A tryptophan in a helix near the N-terminus marks this site on the target, a TfoX N-terminal domain-containing protein from Alphaproteobacteria. The binder is a 116-residue nanobody. Every structure and outcome described here is a computational prediction, not a measurement.

Target sequence: MAQPWLNELSELVEGLTGSGVDREKITCKHFFSGAAAYVGGQIFMSLSPAGLALKLPEVDCVTLMADGGKPLKYFAKSPVKKGYVVLPDKVGKDNEQLHGWISRSLGHVDQTITNAKEIS

Starting nanobody: EVQLVESGGGLVQAGGSLRLSCAASGSIFDIARVGWYRQAPGKQRVVVASIGIFDRLYYSNSVKGRFTISRDNAKNTVYLQMNSLKPEDTAVYYCWLAFRDGKEYWGQGTQVTVSS

Modelled complex:
Amino acid sequence: MAQPWLNELSELVEGLTGSGVDREKITCKHFFSGAAAYVGGQIFMSLSPAGLALKLPEVDCVTLMADGGKPLKYFAKSPVKKGYVVLPDKVGKDNEQLHGWISRSLGHVDQTITNAKEIS
Amino acid sequence: EVQLVESGGGLVQAGGSLRLSCAASGSIFDIARVGWYRQAPGKQRVVVASIGIFDRLYYSNSVKGRFTISRDNAKNTVYLQMNSLKPEDTAVYYCWLAFRDGKEYWGQGTQVTVSS
């Protein structure tokens, strides 16, 4: 059942304040055995048994992995999902850091969508 | 292969309290989420409360402020303290556990009946 994952992810998104976050741009949906948050039809964050994962630029993924983050695998036998990092516990338990990284992920994906539309 | 056994259900008058326990047959140390669901007659099984990633607590709106979820890792046990019970809380309560590898386990349920 995905009910607790979607409910918790939705509350996390509703709890985002400041940082220019427009919560009206964010949609949370069931995704595999968990939930995902979307901006412009693209996933930027997922919450599942694998953890809380953010889509981020490579430099940020490297920073978080050096701080205890992990590559994202939605299932034990799945390939690593490129461009994502699973947040380490010490970052996720710190609400200021958690919200900062979520905002950074949202901005990254939103900007990538904007850039793709301008090029095409 | 973890077995979950709920206990602590029963009949209680409205305004009363119950404490549910869920004993796991194995370690619950490496979990992604543990929680309680309930199913009233003729209704879908819905989440009541959970402890998830980063130890984040979730409570459904209908139980916020009245119910408290907790766990004791040394005893491999999860608890649900239910205060200010209402007839609407009458249901079978199920313990649920998800491991980080995606494996999920359910208990057989314990009946809670709240009389007016």
């Amino acid at each position: 059942m995905a009910q607790p994952w979607l409910n918790e992810l939705s509350e996390l998104v509703e709890g985002l304040t400041g940082s220019g976050v427009d919560r009206e741009k964010i949609t949370c949906k069931h995704f595999f055995s968990g939930a995902a948050a979307y901006v412009g039809g693209q996933i930027f964050m997922s919450l599942s048994p694998a953890g809380l994962a953010l889509k981020l630029p490579e430099v940020d993924c490297v920073t978080l992995m050096a701080d205890g983050g992990k590559p994202l695998k939605y299932f034990a036998k799945s390939p690593v999902k490129k461009g994502y990092v699973v947040l380490p516990d010490k970052v996720g338990k710190d609400n200021e850091q958690l919200h900062g990284w979520i905002s950074r992920s949202l901005g990254h994906v939103d900007q990538t969508i904007t850039n793709a539309k301008e090029i095409s | 292969e973890v077995q979950l056994v709920e206990s602590g259900g029963g009949l209680v008058q409205a305004g009363g309290s119950l404490r549910l326990s869920c004993a796991a047959s194995g370690s619950i140390f490496d979990i992604a989420r543990v929680g309680w669901y309930r199913q009233a007659p003729g209704k879908q099984r819905v989440v009541v409360a959970s402890i998830g990633i980063f130890d984040r607590l979730y409570y459904s709106n209908s139980v916020k402020g009245r119910f408290t979820i907790s766990r004791d890792n040394a005893k491999n046990t999860v608890y649900l303290q239910m205060n200010s019970l209402k007839p609407e809380d009458t249901a079978v309560y199920y313990c649920w556990l998800a491991f980080r590898d995606g494996k999920e386990y359910w208990g057989q349920g314990t009946q809670v009946t709240v009389s007016s």

Residues are numbered sequentially along each chain, not by an antibody scheme. The tryptophan, target W5, and its neighbour P4 lie against the nanobody's CDR1 and CDR3, while CDR2 reaches from the same helix to a patch around target L47, L52 and K93. Each mutant is built on the baseline, the best nanobody so far, and compared with it.

## D55Y

D55 in CDR2 forms a salt bridge with target K93. With tyrosine there, the nanobody is predicted to bind far more weakly. No reliable binding pose emerges, which suggests that the charge pair helps position the loop.

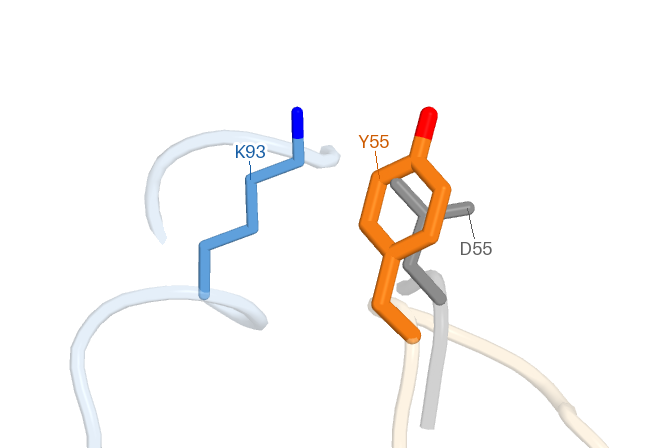
D55Y beside target K93, with the old side chain in gray, the new one in orange and the target in blue. Each close-up shows one of several predicted models, with close polar atoms joined by dashes; the text counts only contacts that most of the models share.

## F54Q

Glutamine replaces the CDR2 phenylalanine that rests on target L52, D89 and G92. The modelled interaction gets much weaker, and the nanobody cannot be placed with confidence. A flexible, polar amide is probably a poor substitute for the flat, nonpolar ring.

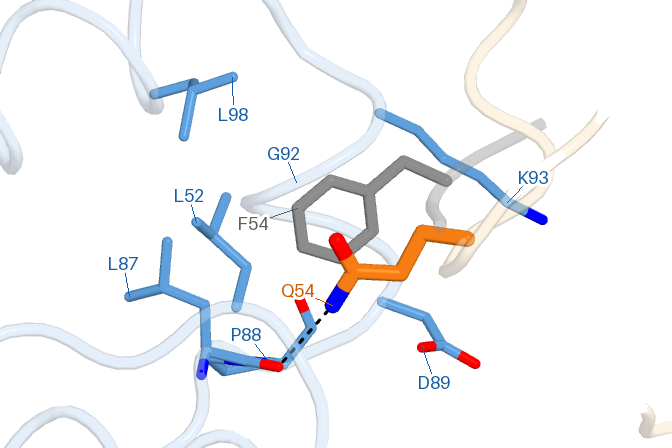
F54Q among target L52, D89, G92 and K93.

## A32I/Y58H

A32 in CDR1 touches target P49, while Y58 in CDR2 lies along target N7 and E11, hydrogen-bonding to N7. Changing both weakens predicted binding. The nanobody shifts: I32 meets target P4 and W5, binder R33 loses them, and H58 finds no steady partner. Isoleucine may crowd its neighbour, but either mutation could be responsible.

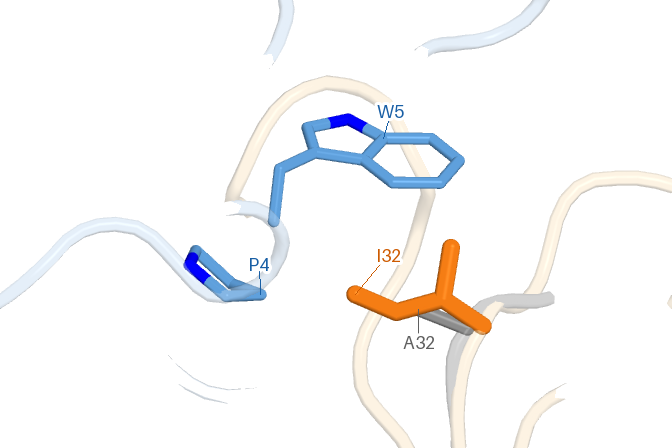
A32I near target P4 and W5, with the old binder laid onto the new pose.

## D55W

Tryptophan takes the place of the aspartate paired with target K93. This mutant is predicted to bind more weakly. W55 lies against target D89 and K93, but the salt bridge is gone, as is another between binder K64 and target E11. Aromatic packing apparently cannot make up for the missing charge.

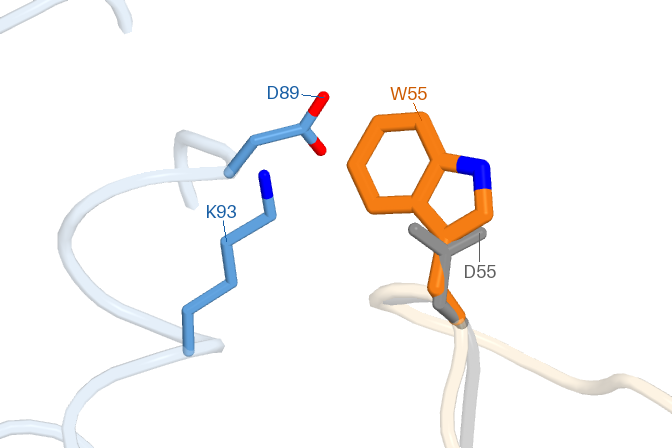
D55W beside target D89 and K93.

## I53Y

I53 in CDR2 sits against target L47 and G51. Tyrosine here makes the modelled interaction far weaker and leaves the pose uncertain. The long ring may be too bulky for a spot so close to the target's backbone.

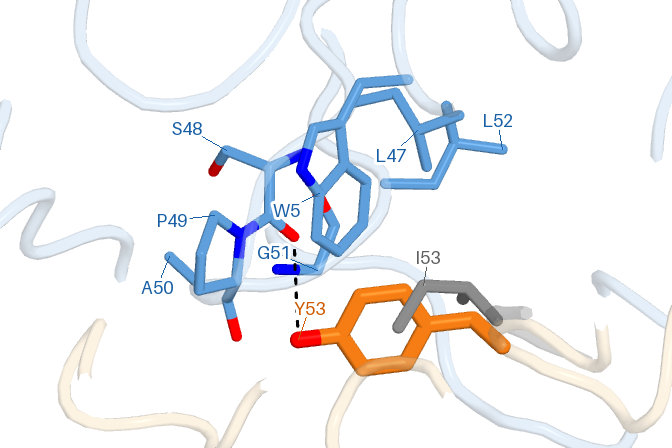
I53Y near target W5, L47 and G51.

## R33E

This mutation reverses the charge of a CDR1 arginine that covers target P4 and W5 and forms a salt bridge with target E8. Predicted binding is essentially unchanged, and the baseline stays. E33 keeps both packing contacts, although it now faces a like charge. The salt bridge therefore seems to contribute little overall.

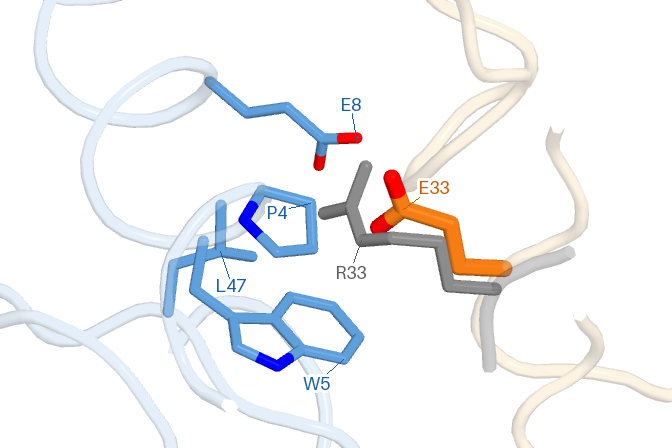
R33E beside target P4, W5, E8 and L47.

## R33M

The same arginine, in contact with target P4, W5 and E8, becomes methionine. The modelled interaction gets stronger, and R33M enters the baseline. M33 still covers P4 and W5. Binder I53 gains a backbone hydrogen bond to target E8 and binder R56 bonds to target N95, though binder Y58 loses its bond to target N7. A flexible, neutral chain probably suits the two rings because it covers them without burying a charge.

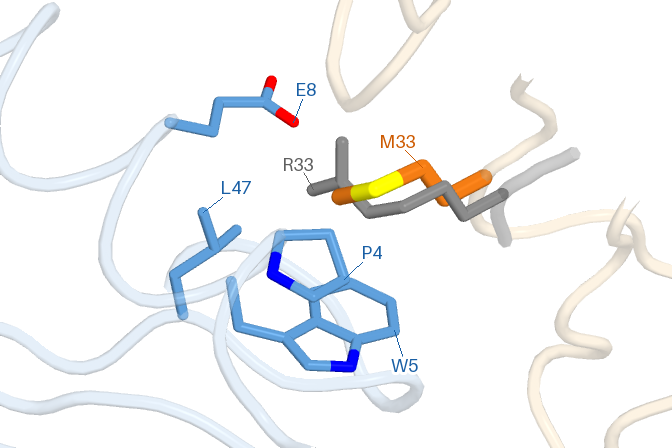
R33M beside target P4, W5, E8 and L47.

## F54M

In the new baseline, F54 contacts target L52, D89, G92 and K93. The methionine mutant is predicted to bind much more weakly, with no dependable pose. Being hydrophobic is apparently not enough here, and the ring's shape and rigidity may matter too.

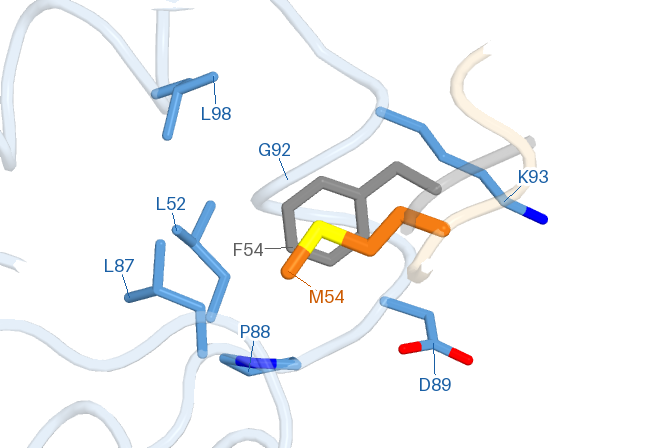
F54M among target L52, D89, G92 and K93.

## M33Y/F99Q

M33 rests on target P4 and W5, and F99 in CDR3 only grazes target P49. Together these mutations weaken the modelled interaction sharply. Y33 keeps the packing and adds a hydrogen bond to target E8, Q99 stays peripheral, and binder R100 gains a salt bridge with target D89. The contacts do not explain the loss, and neither mutation can be singled out.

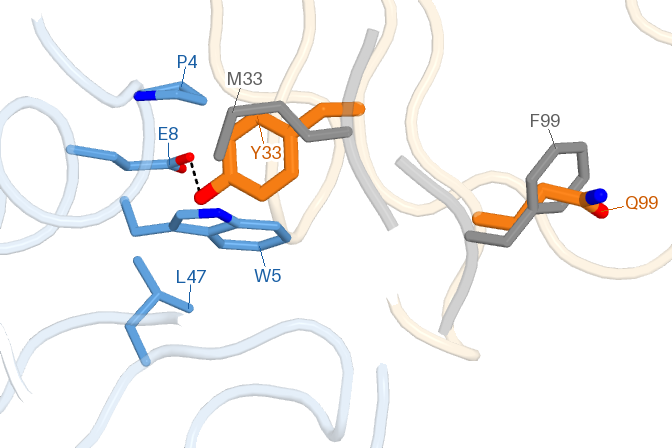
M33Y/F99Q with target P4, W5, E8 and L47.

## I53D/R100F

I53 touches target E8, L47 and G51, with a backbone hydrogen bond to E8, while R100 in CDR3 brushes target P49, A50 and D89. Predicted binding is far weaker for the double mutant, which has no reliable pose. Placing a carboxylate against a leucine is a likely cost, though R100F may contribute.

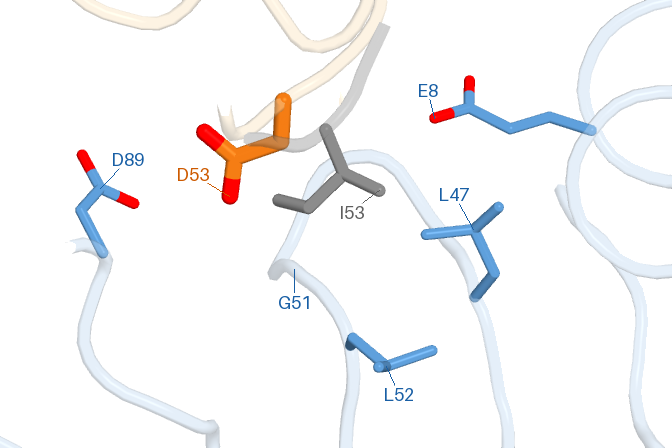
I53D near target E8, L47, G51 and D89, with the mutant laid onto the baseline's pose.

## R56K

Lysine replaces the CDR2 arginine that hydrogen-bonds to target N95. The modelled interaction gets weaker. K56 keeps both the positive charge and that bond, so the contacts offer no clear cause. Arginine's broader, planar tip may simply fit better.

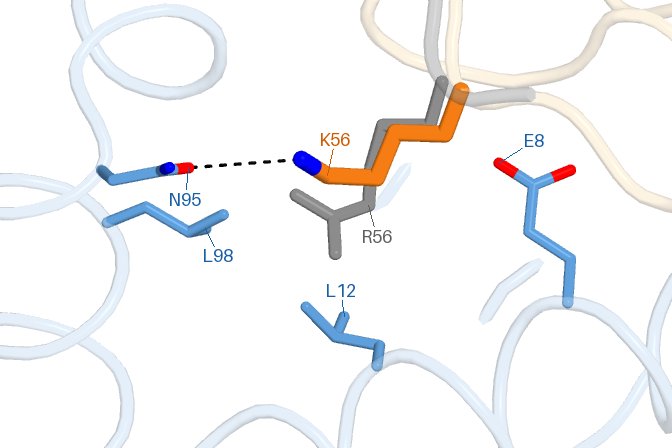
R56K among target E8, L12, N95 and L98.

## F54L

The phenylalanine lying on target L52, D89, G92 and K93 becomes leucine. The nanobody is predicted to bind more weakly. L54 holds the other partners but no longer reaches L52, which suggests that it fills this patch less completely.

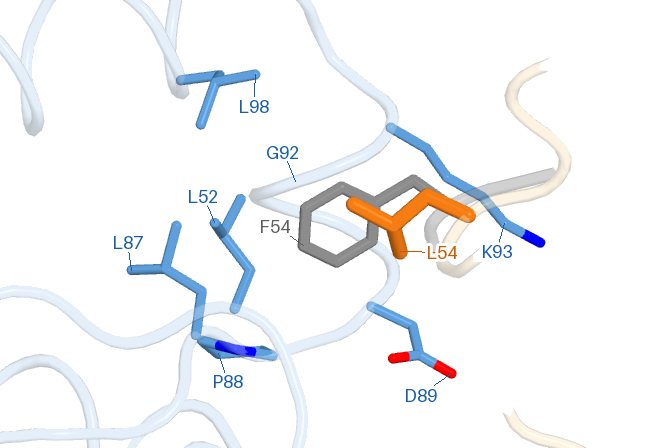
F54L among target L52, D89, G92 and K93.

## A32P/I53R

A32 now touches target W5 and P49, and I53 meets target E8, L47 and G51. With proline and arginine in their places, the modelled interaction weakens. P32 makes no lasting contact, and R53 trades isoleucine's packing and backbone hydrogen bond for a salt bridge with target D89. That may be a poor exchange, although proline could also disturb CDR1.

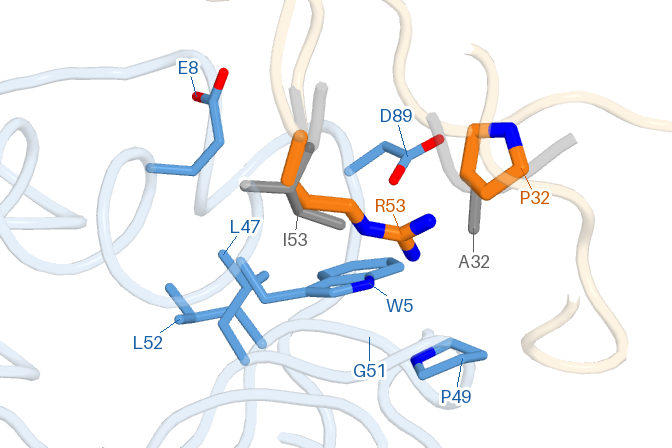
A32P/I53R with target W5, E8, L47, P49 and D89.

## D101G

D101 in CDR3 has no steady contact with the target. The glycine mutant is predicted to bind more tightly, making R33M/D101G the baseline. G101 just reaches target P49. Binder M33 exchanges target P4 for L47, and framework residues Y37 and R45 meet target A2, while binder I53 loses its backbone bond to target E8. Glycine may let the loop settle closer, or may help by removing a charge near an acidic surface.

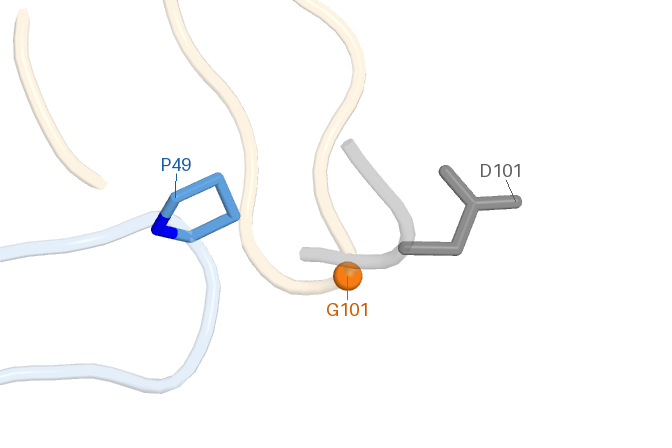
D101G beside target P49.

## R56L/G102S

R56 now lies on target L12 and L98 as well as bonding to target N95, and G102 in CDR3 lightly touches target P49. The modelled interaction gets much weaker with this pair, and no trustworthy pose remains. Leucine cannot supply the side-chain hydrogen bond, and serine may restrict the loop, but their effects cannot be separated.

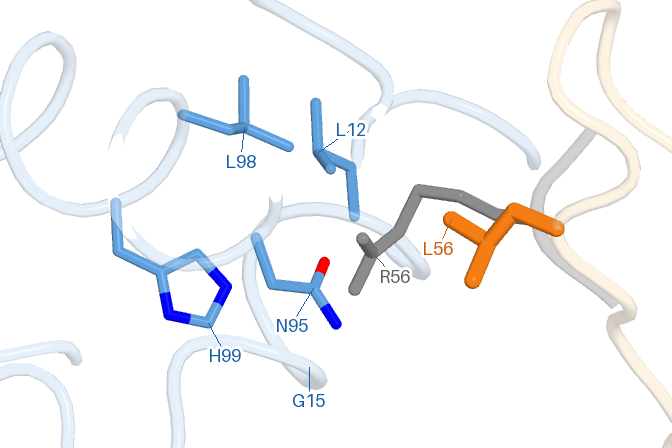
R56L near target L12, N95 and L98, with the mutant laid onto the baseline's pose.

## Y58W/R100Y

In this baseline, Y58 rests on target E11 and R100 forms a salt bridge with target D89. Predicted binding tightens, and both mutations are carried forward. The pose shifts, with W58 spanning target N7 and E11 and Y100 only skimming target P49, G51 and D89. Binder M33 returns to target P4, and binder V47 regains a backbone hydrogen bond to target Q3. The larger ring may seat the nanobody better along the helix, though neither mutation is tested alone.

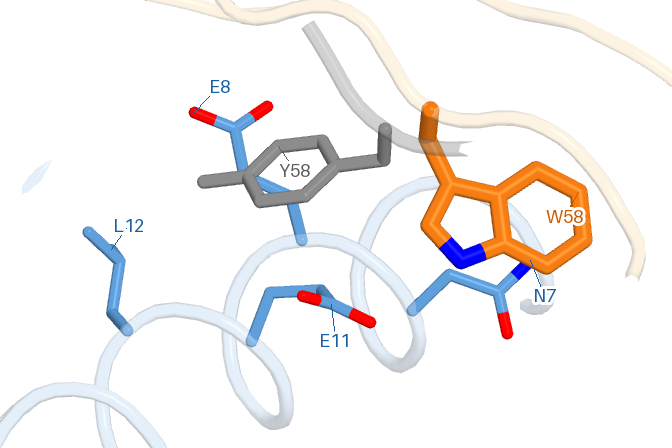
Y58W beside target N7, E8, E11 and L12.

## F54Y

This mutation adds a hydroxyl to the ring that contacts target L52, D89, G92 and K93. The result is a weaker modelled interaction. Y54 keeps the same partners, but neighbouring binder I53 loses target W5. The hydroxyl may be costly to bury or may nudge the loop aside.

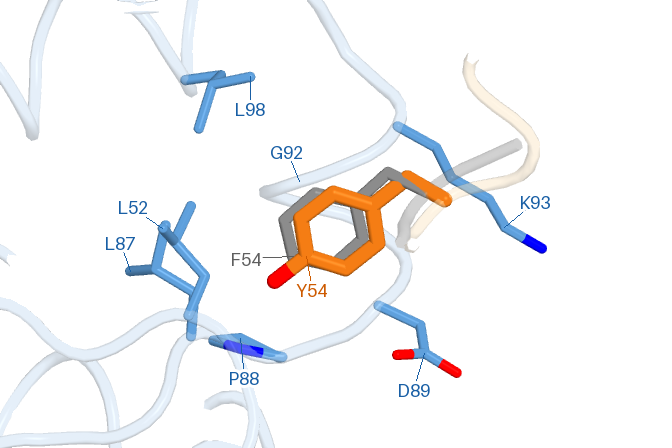
F54Y among target L52, D89, G92 and K93.

## A32L/I53V

A32 touches target W5, while I53 lies on target W5, L47 and G51 and makes a backbone hydrogen bond to target E8. This mutant is predicted to bind more weakly. L32 spreads over target W5, P49 and G51. V53 keeps the bond and L47 but gives up W5 and G51, and binder V47 loses its bond to target Q3. Extra bulk at 32 may fail to replace what is trimmed from 53, or may itself be the problem.

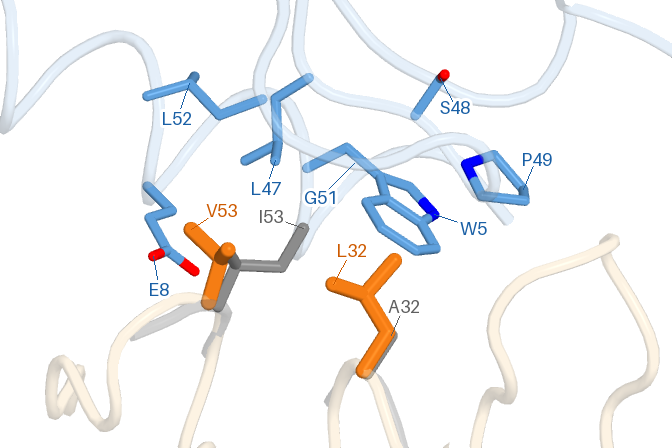
A32L/I53V with target W5, E8, L47, P49 and G51.

## W96Y

W96, at the base of CDR3, presses against target P4. With tyrosine, the modelled interaction gets weaker. Y96 makes only glancing contact with target P4 and W5, and binder V47 leaves target Q3. Target E8 bonds to binder S50 and G52 in place of I53. The broad indole probably supports the start of the helix better than the smaller ring.

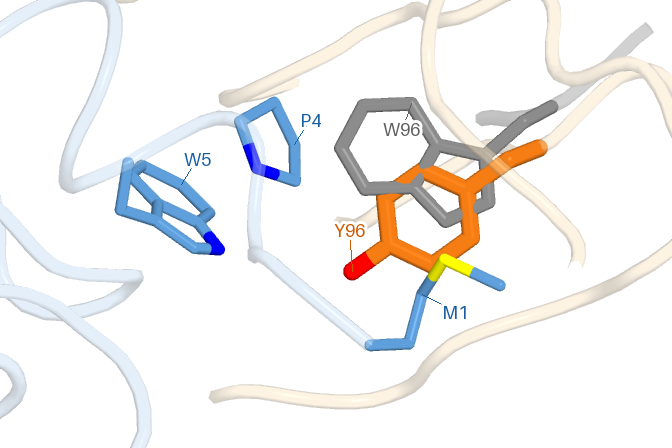
W96Y near target M1, P4 and W5.

## The design and the site

The best design overall is R33M/Y58W/R100Y/D101G, which is predicted to bind far more tightly than the starting nanobody, through a confidently modelled interface.

Final sequence: EVQLVESGGGLVQAGGSLRLSCAASGSIFDIAMVGWYRQAPGKQRVVVASIGIFDRLWYSNSVKGRFTISRDNAKNTVYLQMNSLKPEDTAVYYCWLAFYGGKEYWGQGTQVTVSS

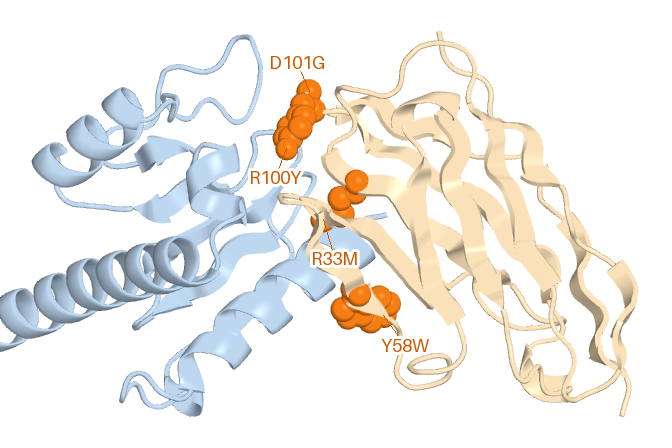
The final complex, with the target in pale blue, the binder in pale orange and the side chains that differ from the start as orange spheres.

Along the target's N-terminal helix, the predictions favor uncharged packing around P4 and W5, supplied by binder M33, W96 and a small A32. Every replacement of A32 fares worse, though always alongside another mutation. Framework residues Y37 and V47 support the start of the helix, and binder W58, favored together with Y100, covers target N7 and E11. In CDR3, glycine is preferred to aspartate at 101, where it makes a backbone-to-backbone hydrogen bond with target P49 in the final model.

The CDR2 stretch from 53 to 56 looks least tolerant. The predictions favor isoleucine at 53 against target W5, L47 and G51, phenylalanine at 54 against target L52 and G92, aspartate at 55 opposite target K93, and arginine at 56 reaching target N95. They argue against extra bulk and probably charge at 53, aromatic rings at 55, and even conservative replacements at 54, 56 and 96. A new salt bridge or hydrogen bond does not by itself bring tighter predicted binding, so the safer course is to keep the pairing with target K93 and preserve the close nonpolar fit.